Client: A tryptophan stands out at this site on the antirestriction protein ArdA, from Eubacteriales: it sits on a helix, while the rest of the site is strands and loops. I have a nanobody for that surface.

Target sequence: MLKLKAGCTVPFPEKLSEGYTYDEPWFQANVDADKIERVIAHFISLHNEPLFFILELPTNFKYETETAPGEVECLHKDIYYIDGCTQETALAILEKAAELLINDGMAEFGFGCHASKDEIMAGKYNVVDIYTHDKDLYDGFFETHGIERTEPLVTAWQTFSEEHYGECSRIDTDGKSVYDIPEMLKDRGIYFAERRER

Starting nanobody: DVQLQASGGGSVQAGGSLRLSCVASQNIQNFKNVGWYRQVPGSQRERVALIYSLSYYLAGSVEGRFTISRDNAKNSIYLQMNNLKPEDSAVYYCRAVDDYDYWGQGTQVTVSS

Structure prediction before any mutation:
Amino acid sequence: MLKLKAGCTVPFPEKLSEGYTYDEPWFQANVDADKIERVIAHFISLHNEPLFFILELPTNFKYETETAPGEVECLHKDIYYIDGCTQETALAILEKAAELLINDGMAEFGFGCHASKDEIMAGKYNVVDIYTHDKDLYDGFFETHGIERTEPLVTAWQTFSEEHYGECSRIDTDGKSVYDIPEMLKDRGIYFAERRER
Amino acid sequence: DVQLQASGGGSVQAGGSLRLSCVASQNIQNFKNVGWYRQVPGSQRERVALIYSLSYYLAGSVEGRFTISRDNAKNSIYLQMNNLKPEDSAVYYCRAVDDYDYWGQGTQVTVSS
Repeated sequence: MLKLKAGCTVPFPEKLSEGYTYDEPWFQANVDADKIERVIAHFISLHNEPLFFILELPTNFKYETETAPGEVECLHKDIYYIDGCTQETALAILEKAAELLINDGMAEFGFGCHASKDEIMAGKYNVVDIYTHDKDLYDGFFETHGIERTEPLVTAWQTFSEEHYGECSRIDTDGKSVYDIPEMLKDRGIYFAERRER
Repeated sequence: DVQLQASGGGSVQAGGSLRLSCVASQNIQNFKNVGWYRQVPGSQRERVALIYSLSYYLAGSVEGRFTISRDNAKNSIYLQMNNLKPEDSAVYYCRAVDDYDYWGQGTQVTVSS
């Protein structure tokens, strides 16, 4: 059974397990919450510099509206980047932000390589996506972490229905939230890139 | 509930051009990827082109002839098809992926010799 991120619940957790699929140019995986950081660190180590960091935050609660009973839905999201990272800098960013980002149920984040355009994104409900033009670079990548190829992959999203769906929530750690991350990383050159409307 | 409306198909002679359009019911910037697939009767759907993040994909059989693009203001993706060949004849489907997988209804492209 998949170890869920602290910030999410699902109606049928017994249907979820670690696994990955590939549909060129794209890997999709269910990753245990306690493996997400090292899977991302592995991605960073595979790629030539410079790398980039991307952070996708739903906007401030003041602008959210209720869309279903007991749910708060974000109207838009804010996109932040750090460009021009060395591998060492990318790993330092990950180490500093990973606990907040992985525990939080609503934030999404990742890293990419400027030259190859390969990227990894950690999303909601333990789903991790990798885009690549070079599938062979990832031979054994997931298996190193005990994650096996699975056809078909069942993500939490495929288990939801109108009557039974998951919930995502904010998780604070040591008095900080994912909304503190831009300030925490300002010396690393994080910048607000855009607001995407729903 | 995401809806995708594909259009722009038609009949054209070999060497001709067509431009397919797909309009999404929500902001296309929020999808993980968007693109075009095609299907000939009796075959599986094949990937033709995708846009994702900072990059794009084109199938080898269409590289140099097709171009994929998007217009975020119109919530639309496009497939410009140049130098069309009879083997490009198919129903073309747009697809958008966020955490769910969405397909348009398809538009027929027929290329005559």

Consultant: That is the target's Trp157, contacted by the nanobody's CDR3. Numbering runs sequentially along each chain, without an antibody scheme. All structures and binding effects here come from computation, not measurement.

Client: Is p.Asn27Lys, in CDR1, an improvement over the starting design?

Consultant: No, it's a predicted step backward. Lysine still rests against the target's Glu197 but lacks asparagine's hydrogen bond to its backbone. The binder's Gln29 also loses its bond to target Glu194, and binder Lys32 loses some contacts, so the cost may lie with the neighbours.

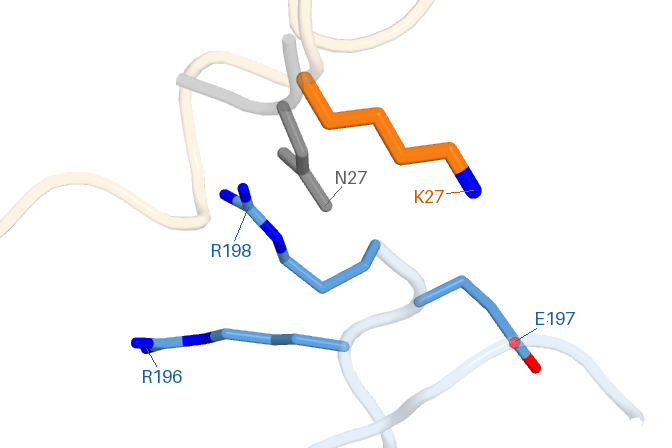
The p.Asn27Lys change near target Arg196, Glu197 and Arg198, with the old side chain gray, the new one orange and target residues blue. Each close-up shows one of several predicted models, with close polar atoms joined by dashes; the text follows the consensus of the predictions, so the two can differ.

Client: Judge p.Asn33Leu/p.Leu50Trp/p.Tyr100Ile: does binding drop?

Consultant: No, predicted binding holds steady, and we stay with the start. In CDR1, Leu33 gives up a hydrogen bond and packing with the target's Tyr131 to lie against Pro25. In CDR2, Trp50 keeps target Pro25 and adds His133, while Ile100 in CDR3 still meets Trp157. The binder's Lys32 trades its salt bridge to Asp129 for bridges to Glu56 and Glu119. Gains and losses may cancel.

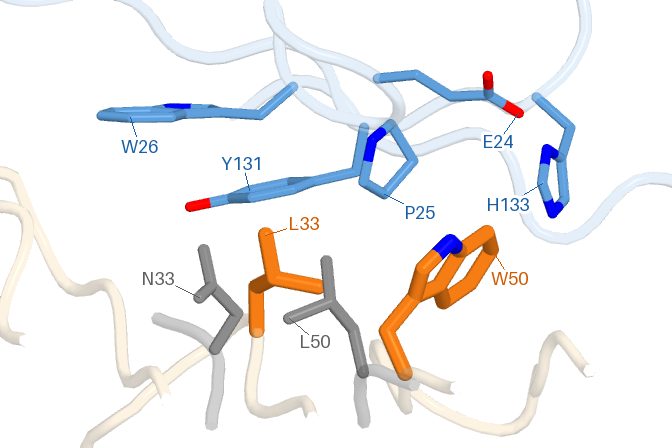
The p.Asn33Leu and p.Leu50Trp changes with target Pro25, Tyr131 and His133.

Client: How does p.Gln29Tyr/p.Leu50Val affect the thermodynamic favourability of binding?

Consultant: It goes down in the predictions. Tyr29 still lies against the target's Arg196, but the hydrogen bonds to that residue and Glu194 disappear. The smaller Val50 retains target Pro25. Lost polar contacts are a plausible cause, though either change could contribute.

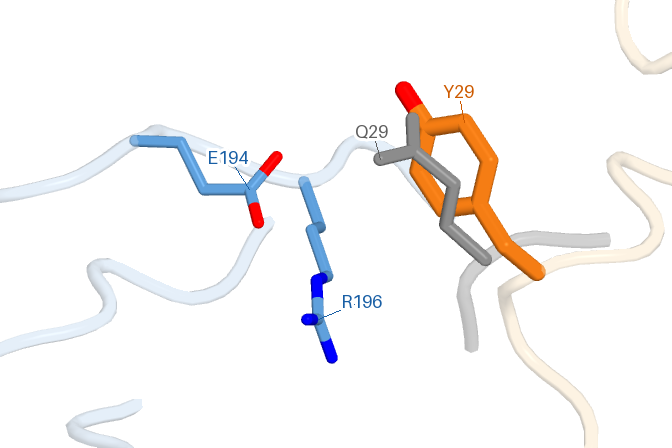
The p.Gln29Tyr change with target Glu194 and Arg196.

Client: Does p.Asn27His improve on the working design?

Consultant: No, it's predicted to be worse. Histidine preserves the bond to the backbone of target Glu197 and even reaches Arg198. As with lysine, however, the binder's Gln29 lets go of Glu194, which suggests that a larger residue here unsettles its neighbour.

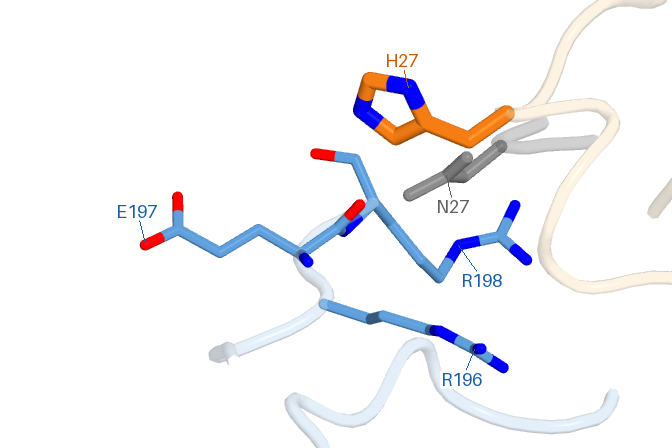
The p.Asn27His change beside target Glu197 and Arg198.

Client: Does binding drop with p.Leu54Pro/p.Val97Ile/p.Tyr100Phe?

Consultant: Yes, predicted binding drops sharply. The original residues touch the target's Phe52, Trp26 and Trp157, respectively, but this mutant cannot be placed reliably enough to read new contacts. Proline might distort CDR2 by restricting its backbone, though that is only a guess.

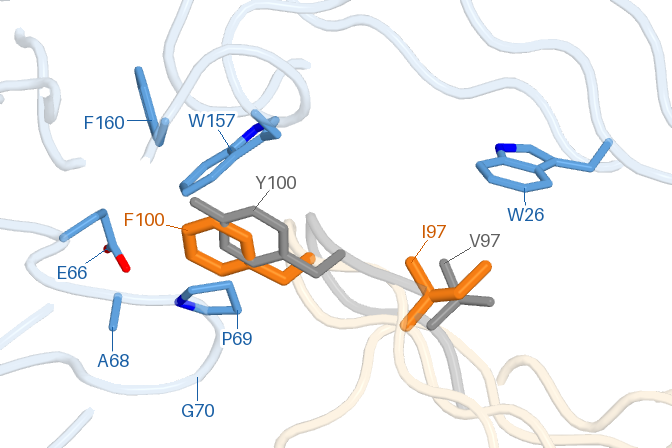
The p.Tyr100Phe and p.Val97Ile changes with target Trp26, Trp157 and Phe160.

Client: What happens to favourability with p.Tyr52Val/p.Ser53Gly/p.Tyr57Phe, all in CDR2?

Consultant: It's computed to fall. Val52 keeps the target's Tyr131 but loses Pro25 and the hydrogen bond to His133. Gly53 has no side chain to bond with Glu119, and Phe57 moves from Glu24 to Pro25, Thr132 and His133. The binder's Leu54 and Ser55 lose packing too, so the loop as a whole seems less well seated.

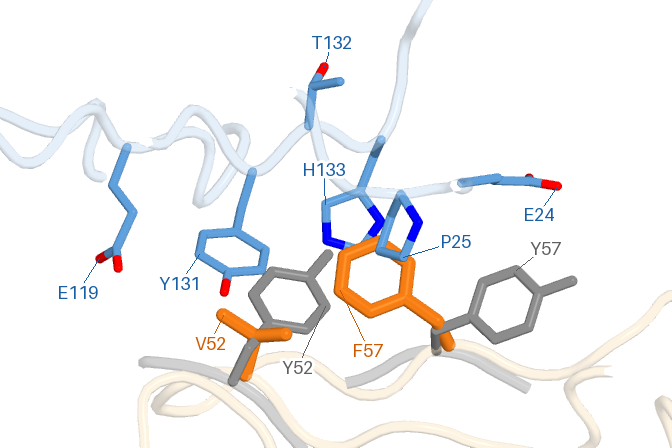
The p.Tyr52Val and p.Tyr57Phe changes with target Glu24, Pro25, Tyr131 and His133.

Client: Is p.Asn33Ser/p.Tyr56His/p.Tyr100Phe an improvement?

Consultant: No, it's a large predicted step backward. The old residues hydrogen-bond to the target's Tyr131 and His133 and lean on Trp157; the mutant has no trustworthy binding arrangement. Both mutants with this problem contain p.Tyr100Phe, which makes it suspect, but it never appears alone.

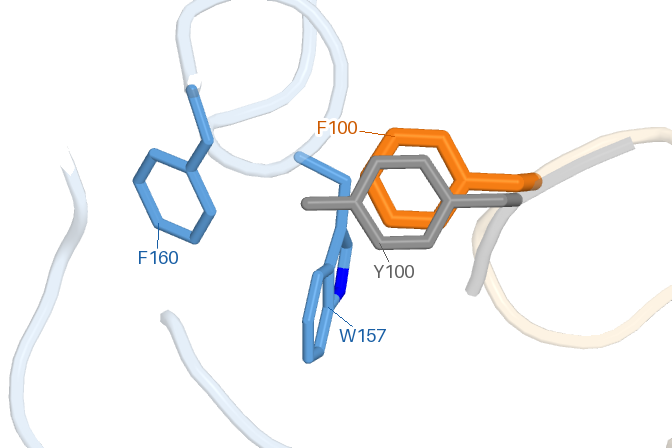
The p.Tyr100Phe change with target Trp157 and Phe160.

Client: Judge p.Leu54Phe/p.Tyr57Trp/p.Asp99Asn: does binding drop?

Consultant: No, predicted binding climbs, and this becomes the working design. In CDR2, Phe54 adds the target's Tyr81 to its contact with Phe52, and Trp57 spreads from Glu24 onto Pro25 and His133. In CDR3, Asn99 keeps the hydrogen bond and packing with Trp157 while removing a negative charge near target Glu108. Broader aromatic contact and less repulsion could both help, despite a few contacts lost elsewhere, but their shares can't be separated.

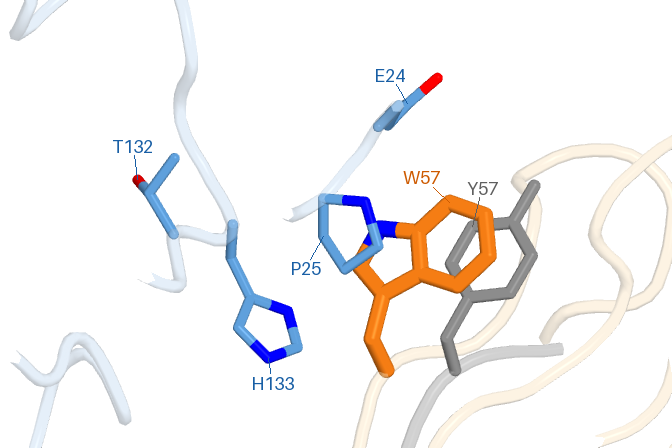
The p.Tyr57Trp change with target Glu24, Pro25 and His133.

Client: How is favourability affected by p.Tyr56Phe?

Consultant: It's essentially unaffected in the predictions, so Tyr56 stays. This CDR2 residue bonds to the target's His133 through its own backbone, which phenylalanine does equally well. The hydroxyl appears dispensable.

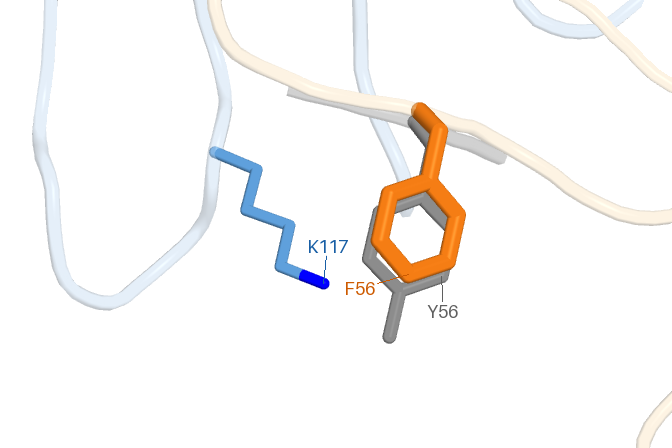
The p.Tyr56Phe change with target Lys117.

Client: Is p.Tyr52Ile/p.Tyr100Leu better than the working design?

Consultant: No, it's computed to be a setback. Ile52 still touches the target's Tyr131 but cannot make tyrosine's hydrogen bonds to His133 and the Lys117 backbone. Leu100 stays against Trp157 but loses the bond to its backbone. The binder's Asn33 and Leu50 also stop packing against Tyr131. Greasy contact alone seems a poor substitute for these polar rings.

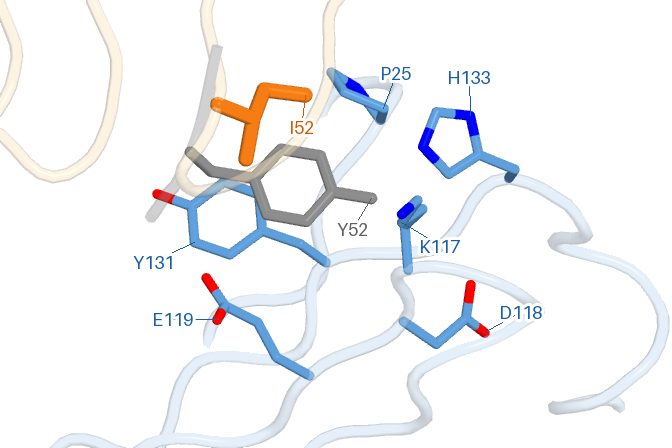
The p.Tyr52Ile change with target Lys117, Tyr131 and His133.

Client: Does binding drop with p.Asn30Asp/p.Leu50Ile/p.Asn99Tyr?

Consultant: Yes, modelled binding drops. Tyr99 trades its hydrogen bond to the target's Trp157 for bonds to Glu108, Lys124 and Gln158, and adds packing on Val127. However, Ile50 loses target Tyr131, and the binder's framework Arg47 loses contacts with Asp23 and Pro25. Position 30 in CDR1 only grazes the target either way. A longer list of contacts at one position doesn't guarantee a better design.

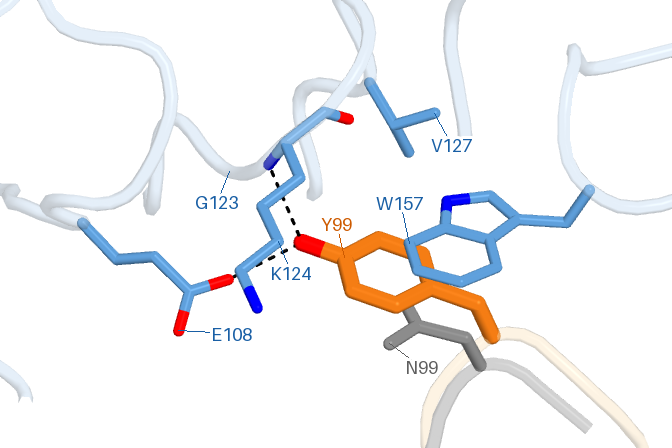
The p.Asn99Tyr change with target Glu108, Lys124, Val127 and Trp157.

Client: What does p.Ser53Arg do to favourability?

Consultant: It goes up in the predictions, and Arg53 joins the working design. Serine offers a hydrogen bond to the target's Glu119. Arginine forms salt bridges with both Glu119 and Glu56 and lays its long chain against Ile54 and Met121. Pairing with that acidic patch apparently outweighs the like charge of nearby target Arg196.

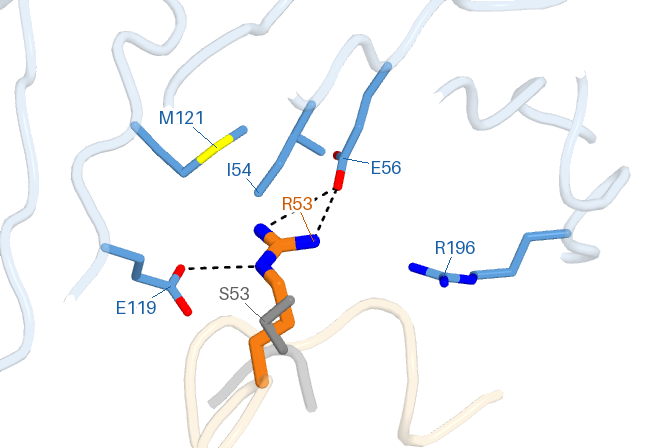
The p.Ser53Arg change among target Ile54, Glu56, Glu119, Met121 and Arg196.

Client: Is p.Val34Ile/p.Tyr52Trp an improvement?

Consultant: Yes, a predicted improvement, and both changes are carried forward. Trp52 keeps the target's Pro25 and Tyr131, packs against His133 where tyrosine hydrogen-bonded, and restores a bond to the Lys117 backbone. The binder's Leu50 regains Tyr131. The larger ring is the likelier contributor, since position 34 in CDR1 makes no lasting target contact either way, but Ile34 could help indirectly.

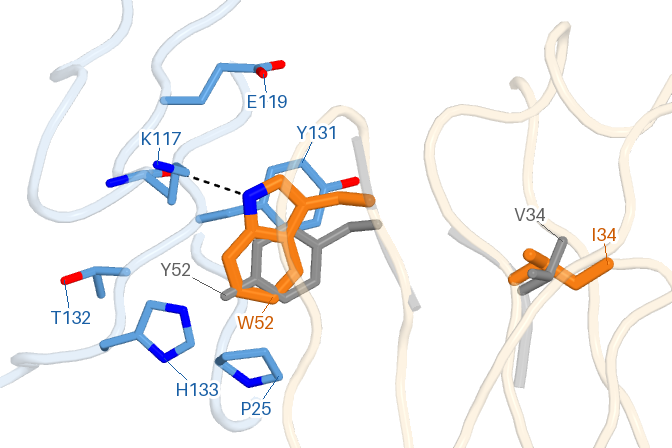
The p.Tyr52Trp and p.Val34Ile changes with target Pro25, Lys117, Tyr131 and His133.

Client: Judge p.Phe54Glu/p.Tyr56Asn/p.Asn99Leu: does binding drop?

Consultant: Yes, it's expected to drop. Glu54 abandons the target's Phe52 and Tyr81, an aromatic patch probably ill suited to a carboxylate. Leu99 touches Trp157 without a hydrogen bond, and the binder's Tyr100 comes away from that ring. Asn56 gains a backbone bond to target His133, but binder Ser55 loses its own bond there.

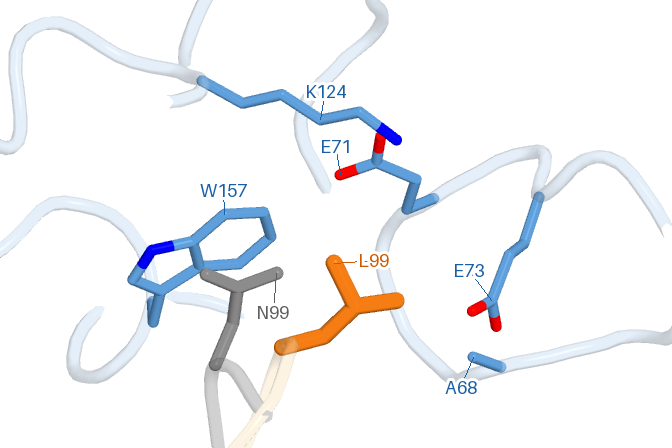
The p.Asn99Leu change with target Lys124 and Trp157.

Client: How does favourability respond to p.Asn33Thr/p.Tyr56Phe?

Consultant: It's predicted to go down. Thr33 rests on the target's Tyr131 without asparagine's hydrogen bond, and the binder's Leu50 and Arg47 each lose contact to some degree. Position 56 only brushes His133 with either ring. Since p.Tyr56Phe alone is neutral in an earlier design, threonine is the likelier cause.

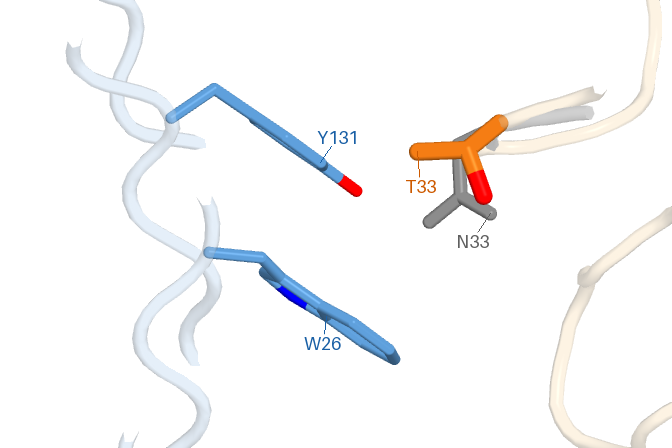
The p.Asn33Thr change with target Trp26 and Tyr131.

Client: Does p.Arg53Trp improve on the working design?

Consultant: No, it's a step backward in the predictions. Tryptophan covers the target's Ile54, Glu56, Glu119 and Arg196 and hydrogen-bonds to Glu119, but the salt bridges and arginine's bond to Tyr81 are gone. With serine also behind arginine, this spot seems to reward positive charge more than bulk.

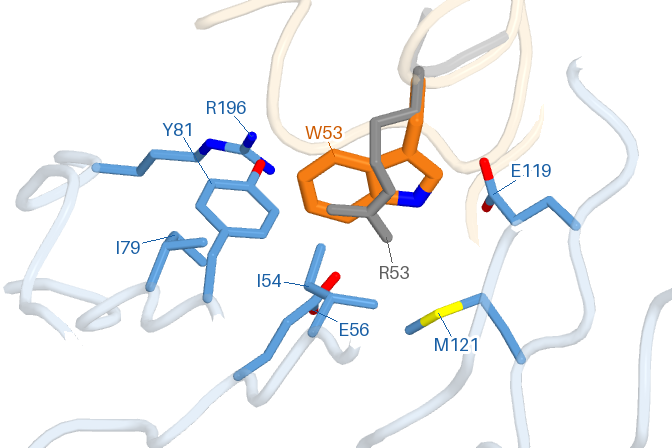
The p.Arg53Trp change with target Ile54, Glu56, Tyr81, Glu119 and Arg196.

Client: On the present working design, does binding drop with p.Asn27Lys?

Consultant: No, predicted binding holds steady, and Asn27 stays. Lysine loses the bond to the backbone of target Glu197, while the binder's Lys32 loses packing on Asp129 and Asn99 its bond to Trp157. Those losses don't explain a tie. One possibility is that the bond from binder Gln29 to target Glu194, which this change breaks in the starting design, is already absent.

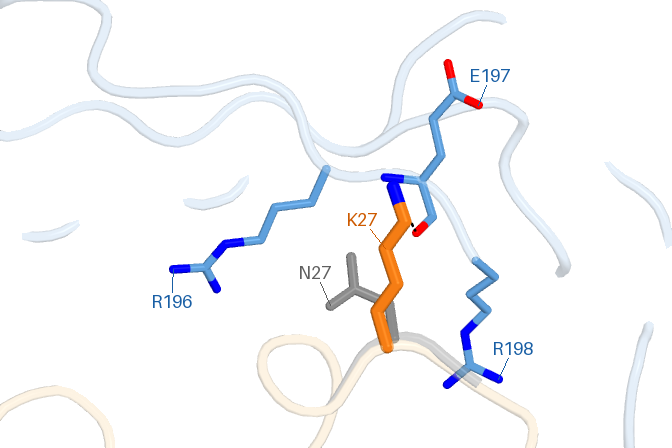
The p.Asn27Lys change near target Arg196, Glu197 and Arg198.

Client: Which design comes out best overall?

Consultant: The one carrying p.Val34Ile/p.Tyr52Trp/p.Ser53Arg/p.Leu54Phe/p.Tyr57Trp/p.Asp99Asn. It is predicted to bind far better than the start, with a confidently modelled interface.

Final sequence: DVQLQASGGGSVQAGGSLRLSCVASQNIQNFKNIGWYRQVPGSQRERVALIWRFSYWLAGSVEGRFTISRDNAKNSIYLQMNNLKPEDSAVYYCRAVDNYDYWGQGTQVTVSS

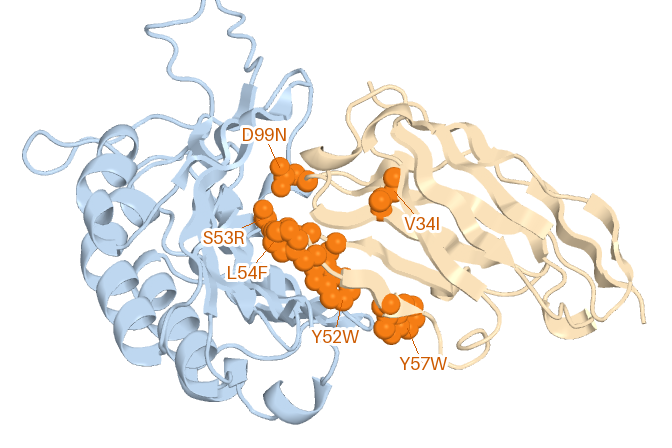
The whole final complex, with the target pale blue, the binder pale orange and side chains that differ from the start as orange spheres.

Client: So what does this target want from a binder?

Consultant: The predictions favor a CDR2 with large aromatics around a positive charge. The clearest evidence is for Arg53, facing the target's Glu56 and Glu119. Around it, though introduced alongside other changes, are Trp52 against target Pro25, Tyr131 and His133, Phe54 against Phe52 and Tyr81, and Trp57 against Glu24 and Pro25.

At the target's Trp157, they favor a neutral hydrogen-bonding residue, Asn99, beside Tyr100. The binder's Asn33 and Leu50 hold Tyr131, while its Lys32 and Arg47 pair with target Asp129 and Asp23. Position 56 tolerates losing its hydroxyl, and replacing Asn27 brings no gain.

They disfavor an uncharged residue at binder position 53. More tentatively, because these occur only in combinations, avoid valine or isoleucine at 50 and 52, proline or glutamate at 54, serine or threonine at 33, and phenylalanine at 100.